The surface that this binder covers is mostly helical, a patch of methionines, valines and other nonpolar side chains accompanied by lysines, an arginine and a glutamate. It belongs to a bacterial DUF1858 domain-containing protein. The binder is a 92-residue minibinder that meets the patch with its second and third helices.

Target sequence: MIRYDKESEMDKKTIDLQKTVHALCSADPELAPLLAELGFTEIVKPIMLNTVGKVMTLPKGAAMRGIALPTIIRTLESHGYTVIEAPQEEKK

Starting binder sequence: SLAAREFRKIIKELERRAKNILPDFRETILKLIEYHKKTLAEFVKNGGDKVLFQPLKEFVKFMRDFLEFARREAEKAAAATGTTPAAVAANN

Backbone model:
Amino acid sequence: MIRYDKESEMDKKTIDLQKTVHALCSADPELAPLLAELGFTEIVKPIMLNTVGKVMTLPKGAAMRGIALPTIIRTLESHGYTVIEAPQEEKK
Amino acid sequence: SLAAREFRKIIKELERRAKNILPDFRETILKLIEYHKKTLAEFVKNGGDKVLFQPLKEFVKFMRDFLEFARREAEKAAAATGTTPAAVAANN
């Protein structure tokens, strides 16, 4: 049952595109099947996730596999995730 | 068998190419290659040589794409430091 207490401060699904695929999937086990549907069928396998996944990010993986990053972001958002990637810009 | 012989040739190619990638990736990639060499050897030893495992074929395809990607990353790193990709891979 849903409570009316304020309990939403840490329940947000947030995906930081600067994190590795390993870090993202470790934080949310449901992410791996979703990435597989998007075309990341090899990197989400346990042995690959624990090796290549520690040096791969979603933008790099998308470029390597030829998958459009906006499509990945849109699919993640449709599943309730908030996607961030906002590096600080230098002043000038 | 011809299939096993072809796969061994491909694995040797992957090993040679792995030596030219960034040191942080190299040990991980060589470990993955060794894992799949054991899988192939077990397949051949058990009389299943008539057909390669589908996972072995998919691994080869993925590794060729990844090694090309990793090679380009070493080239970028070499350009940034004024060295060669081989020097970067040799743990400059």

All structures and outcomes here are computed predictions, untested by experiment. Each variant mutates the working design, the best binder so far, and is compared with it.

What do Phe25 to Tyr, Glu58 to Asp and Phe69 to Trp together do to the strength of the complex? In the starting binder, Phe25 on helix 2 rests against the target's Val55. On helix 3, Glu58 forms a salt bridge with target Lys45 near the like-charged Glu42, and Phe69 lies against target Lys60 and Met64.

They strengthen the modelled complex, and all three enter the working design. Tyr25 and Asp58 keep the old partners, with Asp58 now also packing against target Glu42, while Trp69 adds target Met56 and Ala63. The larger ring plausibly buries more nonpolar surface, but no single mutation can be given the credit.

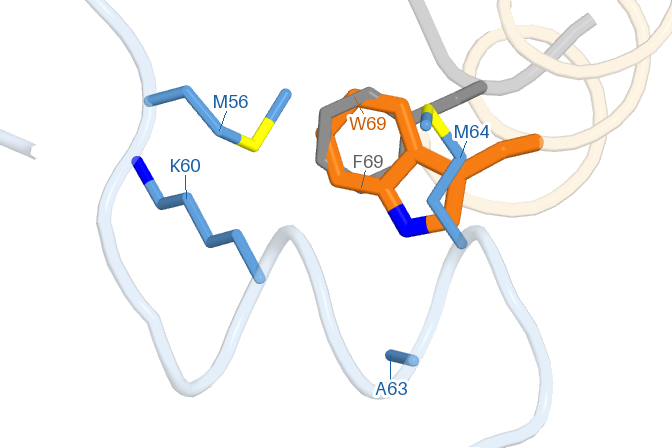
Phe69 to Trp beside target Met56, Lys60, Ala63 and Met64, with the old side chain gray, the new one orange and target residues blue. These views use one predicted model apiece and draw its polar contacts as dashes; a bond that most other predictions lack is treated as absent in the text.

Is Leu32 to Met, at a helix 2 position touching the target's Met48, predicted to strengthen or weaken binding?

It is predicted to weaken it, so leucine stays. Met32 meets target Val52 instead, while binder Thr28 and Phe59 pick up target Val55 and Met48, respectively. These contacts do not explain the decline, though a flexible methionine may cost more to hold in place than a branched leucine.

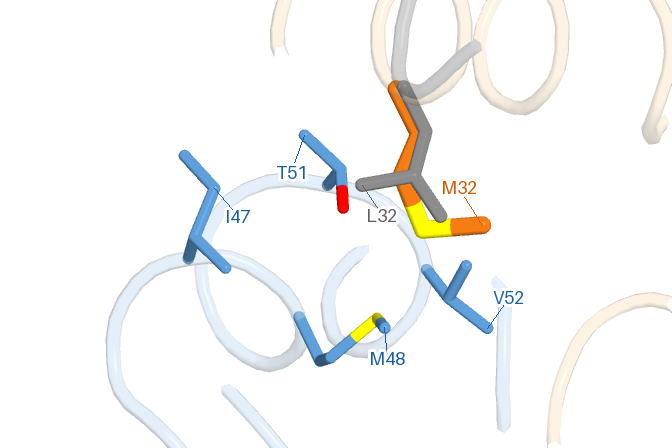
Leu32 to Met, with target Ile47, Met48, Thr51 and Val52.

Should you expect Pro55 to Gly to boost binding? This helix 3 proline has no consistent contact with the target.

No, expect about the same binding, and the working design is unchanged. Gly55 only grazes target Ile47 and Met48, while binder Thr28 gains target Val55 and binder Phe59 gains target Met48. Removing a side chain that makes so little contact probably costs little, and glycine offers none in its place.

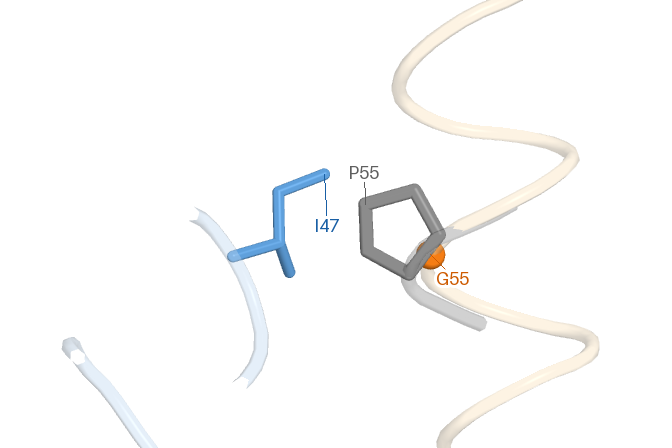
Pro55 to Gly near target Ile47, with the old binder laid onto the new pose.

The binder's Tyr35, on helix 2, leans on the target's Ile47. What does Tyr35 to Phe do to the complex?

It weakens the predicted complex and is not kept. Phe35 still touches target Ile47, so the contacts leave the loss unexplained. The two residues differ only by a hydroxyl, which may suit a position partly exposed to water.

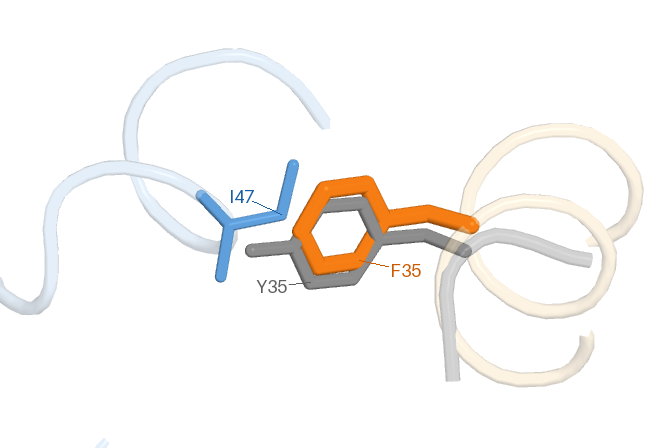
Tyr35 to Phe beside target Ile47.

Is a variant combining Asp58 to Asn, Phe62 to Pro and Phe66 to Ile predicted to bind more or less strongly? All three sit on helix 3. Asp58 touches target Glu42 and pairs with Lys45, Phe62 contacts target Glu42, Met48, Val52 and Met64, and Phe66 covers target Met56 and Met64.

Predicted binding is far weaker, and the variant is dropped. It has no reliable placement on the target, so new contacts cannot be assigned. Losing two aromatic rings and putting proline into a helix are both likely to hurt, though their effects cannot be separated from each other or from the lost charge.

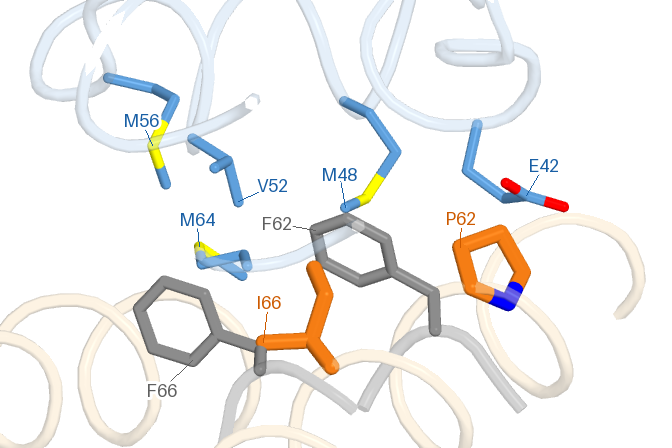
Phe62 to Pro and Phe66 to Ile, with target Glu42, Met48, Val52, Met56 and Met64.

Should you expect a boost from Asp58 to Val, Phe66 to Ala and Trp69 to Phe? Asp58 sits by target Glu42 and Lys45. Both rings touch target Met56 and Met64, and the tryptophan also reaches target Lys60 and Ala63.

No, expect a steep decline. The binder finds no dependable bound position, and none of the mutations is kept. Shrinking two side chains on neighbouring helical turns probably uncovers the target's methionines, although the change at binder position 58 may contribute.

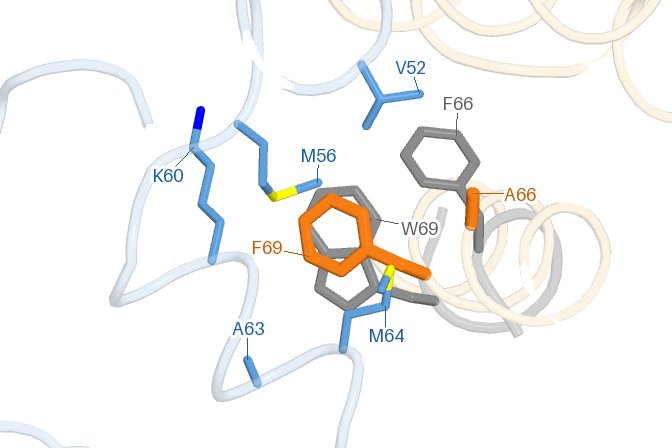
Trp69 to Phe and Phe66 to Ala, laid onto the earlier design's pose, with target Val52, Met56, Lys60, Ala63 and Met64.

What does Phe59 to Gln do to the strength of the complex? This helix 3 phenylalanine only brushes the target's Glu42.

It strengthens the computed complex and joins the working design. Gln59 settles against target Met48, binder Thr28 gains target Val52 and Val55, and binder Phe62 gains target Ile43. The salt bridge from binder Asp58 to target Lys45 is lost. A slimmer, polar side chain in place of an underused ring may let the surrounding residues seat better.

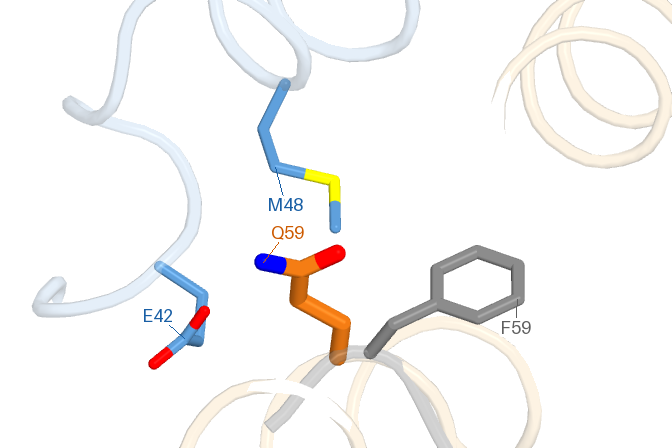
Phe59 to Gln, with target Glu42 and Met48.

The binder's Phe66 now lies across target Val52, Val55, Met56 and Met64. Is Phe66 to Val predicted to strengthen or weaken binding?

It is predicted to weaken it greatly, so phenylalanine stays. No trustworthy bound arrangement emerges. Valine is nonpolar too, but it is probably too short to fill this space, and it is less favourable in a helix. Here a change at position 66 alone is enough to undo the modelled interface.

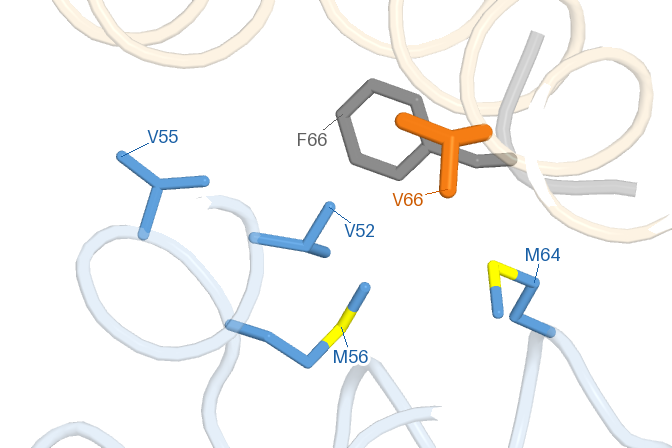
Phe66 to Val, with target Val52, Val55, Met56 and Met64.

Should you expect Asp65 to Trp to boost binding? The binder's Asp65, on helix 3, forms a salt bridge with the target's Arg65.

No, a large decline is predicted, and the mutation is set aside. Trp65 hardly reaches target Met64 and cannot form the salt bridge. Binder Thr28 loses target Val55, and binder Lys61 no longer sits near the like-charged target Arg65. The bulky ring seems to give up a useful charge pair for almost no packing.

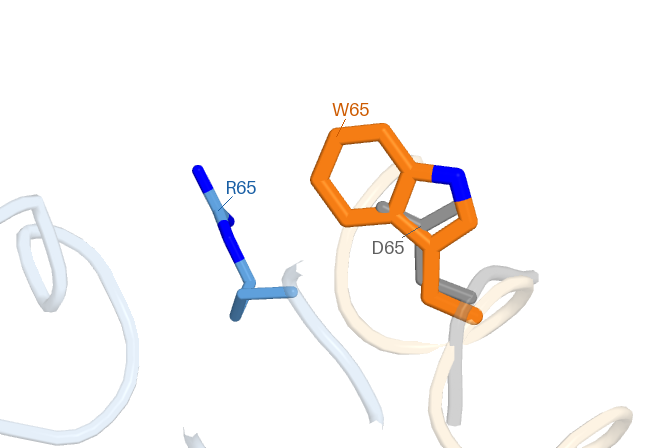
Asp65 to Trp beside target Arg65.

What happens to the strength of the complex with Tyr35 to Glu, which replaces the ring resting on the target's Ile47?

The modelled complex becomes much weaker, so tyrosine remains. Glu35 makes no lasting target contact. Binder Lys31 gains target Thr51, but binder Thr28 and Gln59 lose target Val55 and Met48, respectively. A carboxylate probably prefers water to the nonpolar surface that the ring covers.

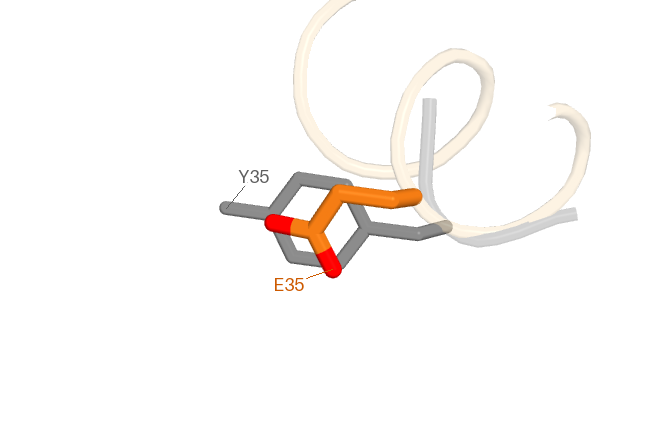
Tyr35 to Glu, with the old binder laid onto the new pose and no target residue close enough to draw.

Is Tyr25 to Asn predicted to strengthen or weaken binding? The binder's Tyr25 touches target Val55 and makes a hydrogen bond to target Lys60.

It is predicted to strengthen it greatly, and this variant becomes the working design. Asn25 keeps the hydrogen bond while the binder shifts on the target. Binder Asp24 now forms a salt bridge with target Lys60, and binder Lys31 and Leu32 gain target Val55 and Val52, respectively. Binder Thr28 leaves target Thr51, Val52 and Val55. The shorter side chain may allow helix 2 to take up a better position that a ring obstructs.

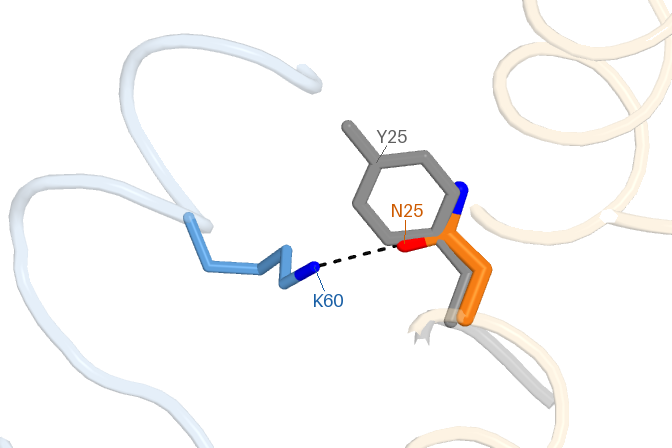
Tyr25 to Asn near target Lys60, with the old binder laid onto the new pose.

In this pose the binder's Asp65 both packs against the target's Arg65 and pairs with its charge. Should you expect a boost from Asp65 to Glu?

No, expect little change, and aspartate is retained. Glu65 keeps the salt bridge without the packing. Set beside the tryptophan result, this suggests that negative charge matters more here than exact length.

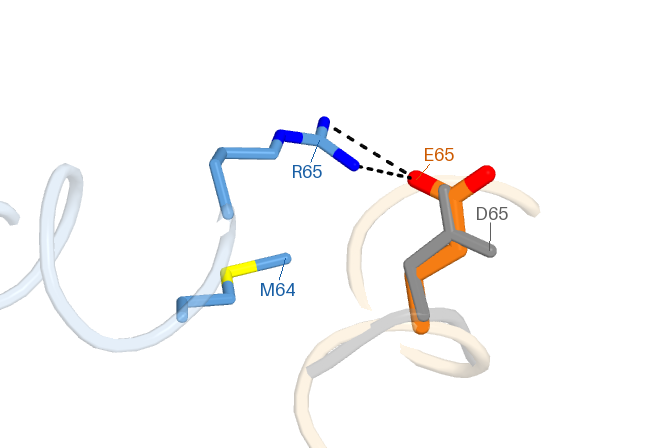
Asp65 to Glu, with target Met64 and Arg65.

What do Asp24 to Lys, Phe62 to Arg and Asp65 to Pro do to the complex? The two aspartates pair with target Lys60 and Arg65, respectively, and Phe62 sits among target Met48, Val52, Met56 and Met64.

They weaken it severely in the prediction and are discarded. The binder cannot be placed with confidence. Each mutation is a plausible cause: lysine faces a like charge, arginine brings charge into a nonpolar cluster, and proline removes a salt bridge while straining the helix.

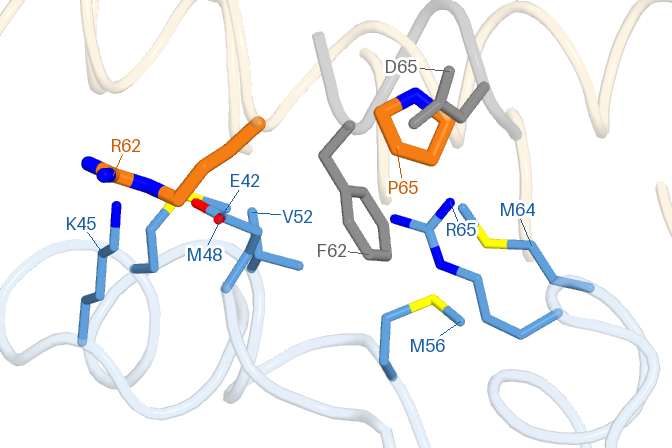
Phe62 to Arg and Asp65 to Pro, laid onto the earlier design's pose, with target residues including Met48, Val52, Met56, Met64 and Arg65.

Is Phe62 to Ala, on its own, predicted to strengthen or weaken binding? The ring being replaced contacts target Met48, Val52, Met56 and Met64.

Predicted binding falls sharply, so Phe62 stays. Ala62 just skims target Val52. Binder Asp24 loses its salt bridge to target Lys60, binder Asp65 stops packing against target Arg65, and binder Asp58 is no longer near target Glu42. The ring appears both to fill the nonpolar centre and to steady the contacts around it.

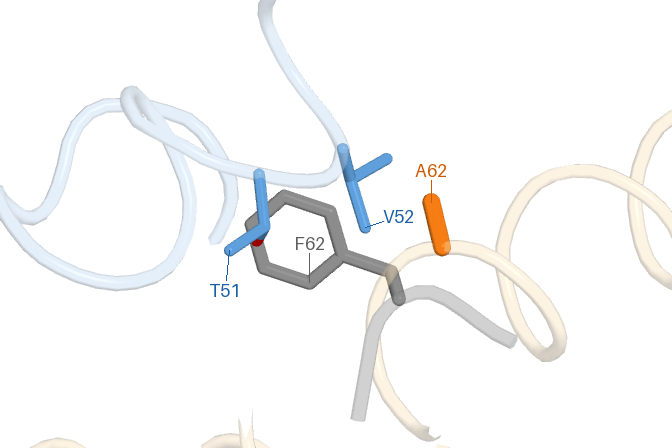
Phe62 to Ala near target Thr51 and Val52, with the old binder laid onto the new pose.

Should you expect Asp24 to Ala, Tyr35 to Phe and Phe62 to Leu to boost binding? Asp24 pairs with target Lys60, Tyr35 now lies along target Thr51, Lys54 and Val55, and Phe62 spans target Met48, Val52, Met56 and Met64.

No, expect a large drop, and the working design stands. Ala24 loses touch with the target, Phe35 keeps the tyrosine's partners, and Leu62 holds only target Met48 and Val52. Binder Gln59 gains target Met48, while binder Asp65 loses its packing against target Arg65. The missing salt bridge and leucine's shorter reach are likely contributors, and the lost hydroxyl may matter too.

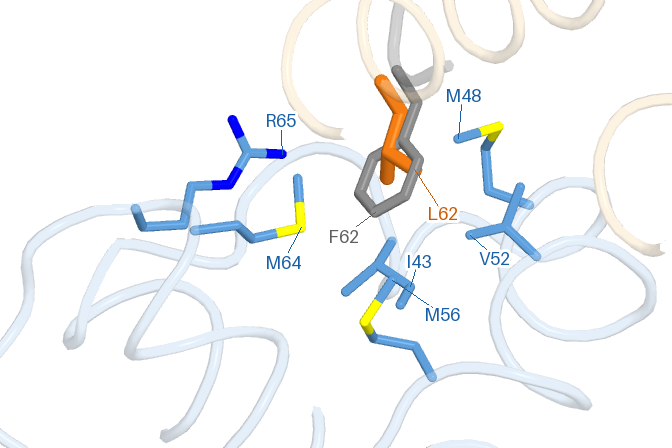
Phe62 to Leu, with target Ile43, Met48, Val52, Met56, Met64 and Arg65.

What does Asp58 to Thr do to the strength of the complex? In the working design, Asp58 again pairs with target Lys45, touches target Met48 and lies near the like-charged target Glu42.

Nothing notable is predicted, and the mutation is not adopted. Thr58 rests against target Glu42 and Met48 with no salt bridge. Removing the charge gives up an attraction and a repulsion, which may roughly cancel.

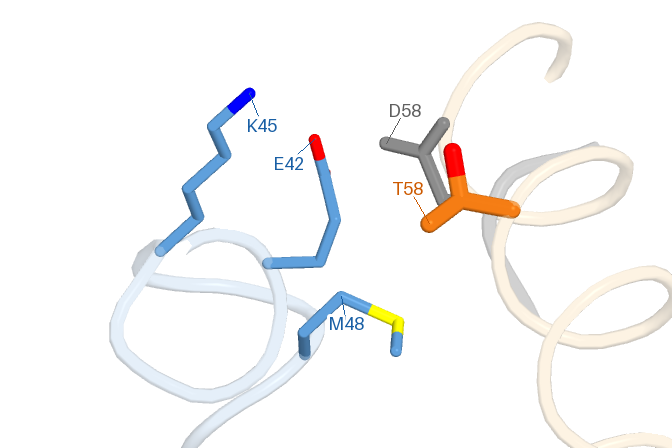
Asp58 to Thr, with target Glu42, Lys45 and Met48.

Are Pro55 to Val, Phe66 to Val and Trp69 to Ile together predicted to strengthen or weaken binding? Binder Pro55 now touches target Ile47, and Phe66 covers target Met56, Lys60 and Met64. Trp69 lies on target Lys60, Ala63 and Met64, with a hydrogen bond to that alanine's backbone.

They are predicted to weaken it greatly, and none is carried forward. No credible binding position is found. Phe66 to Val alone has a similar effect in an earlier working design, so it may be sufficient here, with the loss of the tryptophan possibly adding to the damage.

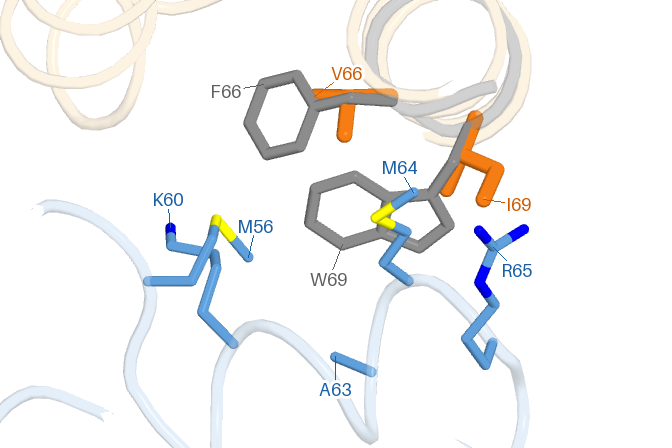
Trp69 to Ile and Phe66 to Val, laid onto the earlier design's pose, with target Met56, Lys60, Ala63, Met64 and Arg65.

The best design overall is the one produced by Tyr25 to Asn. Relative to the start it carries Phe25 to Asn, Glu58 to Asp, Phe59 to Gln and Phe69 to Trp. Its predicted binding is far better, and its interface is modelled with confidence.

Final binder sequence: SLAAREFRKIIKELERRAKNILPDNRETILKLIEYHKKTLAEFVKNGGDKVLFQPLKDQVKFMRDFLEWARREAEKAAAATGTTPAAVAANN

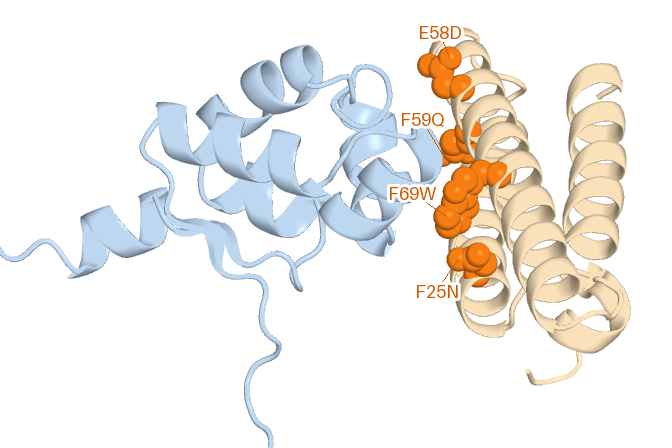
The whole final complex, with the target pale blue, the binder pale orange and the side chains that differ from the start as orange spheres.

Against this target, the predictions favor a row of aromatic side chains on binder helix 3. Phe62, Phe66 and Trp69 all meet target Met64 and together cover its nonpolar neighbours. Single mutations support the two phenylalanines, while the tryptophan's support comes only from combined changes. Beside this row, binder position 65 is best served by Asp or Glu facing target Arg65, and position 59 by Gln, which ends up hydrogen bonded to target Thr51. Position 58 accepts either Asp or Thr.

On binder helix 2, the predictions favor a small polar Asn25 that shares target Lys60 with Asp24, along with Leu32 and Tyr35 against the surface around target Val55, though the single mutations at those two positions precede the shift in pose. They argue against shrinking the central rings, replacing Tyr35 with a charge, trading the acid at 65 for bulk, or keeping rings at 25 and 59. Prolines at 62 or 65 and positive charges at 24 or 62 also look risky, although they appear only alongside other mutations.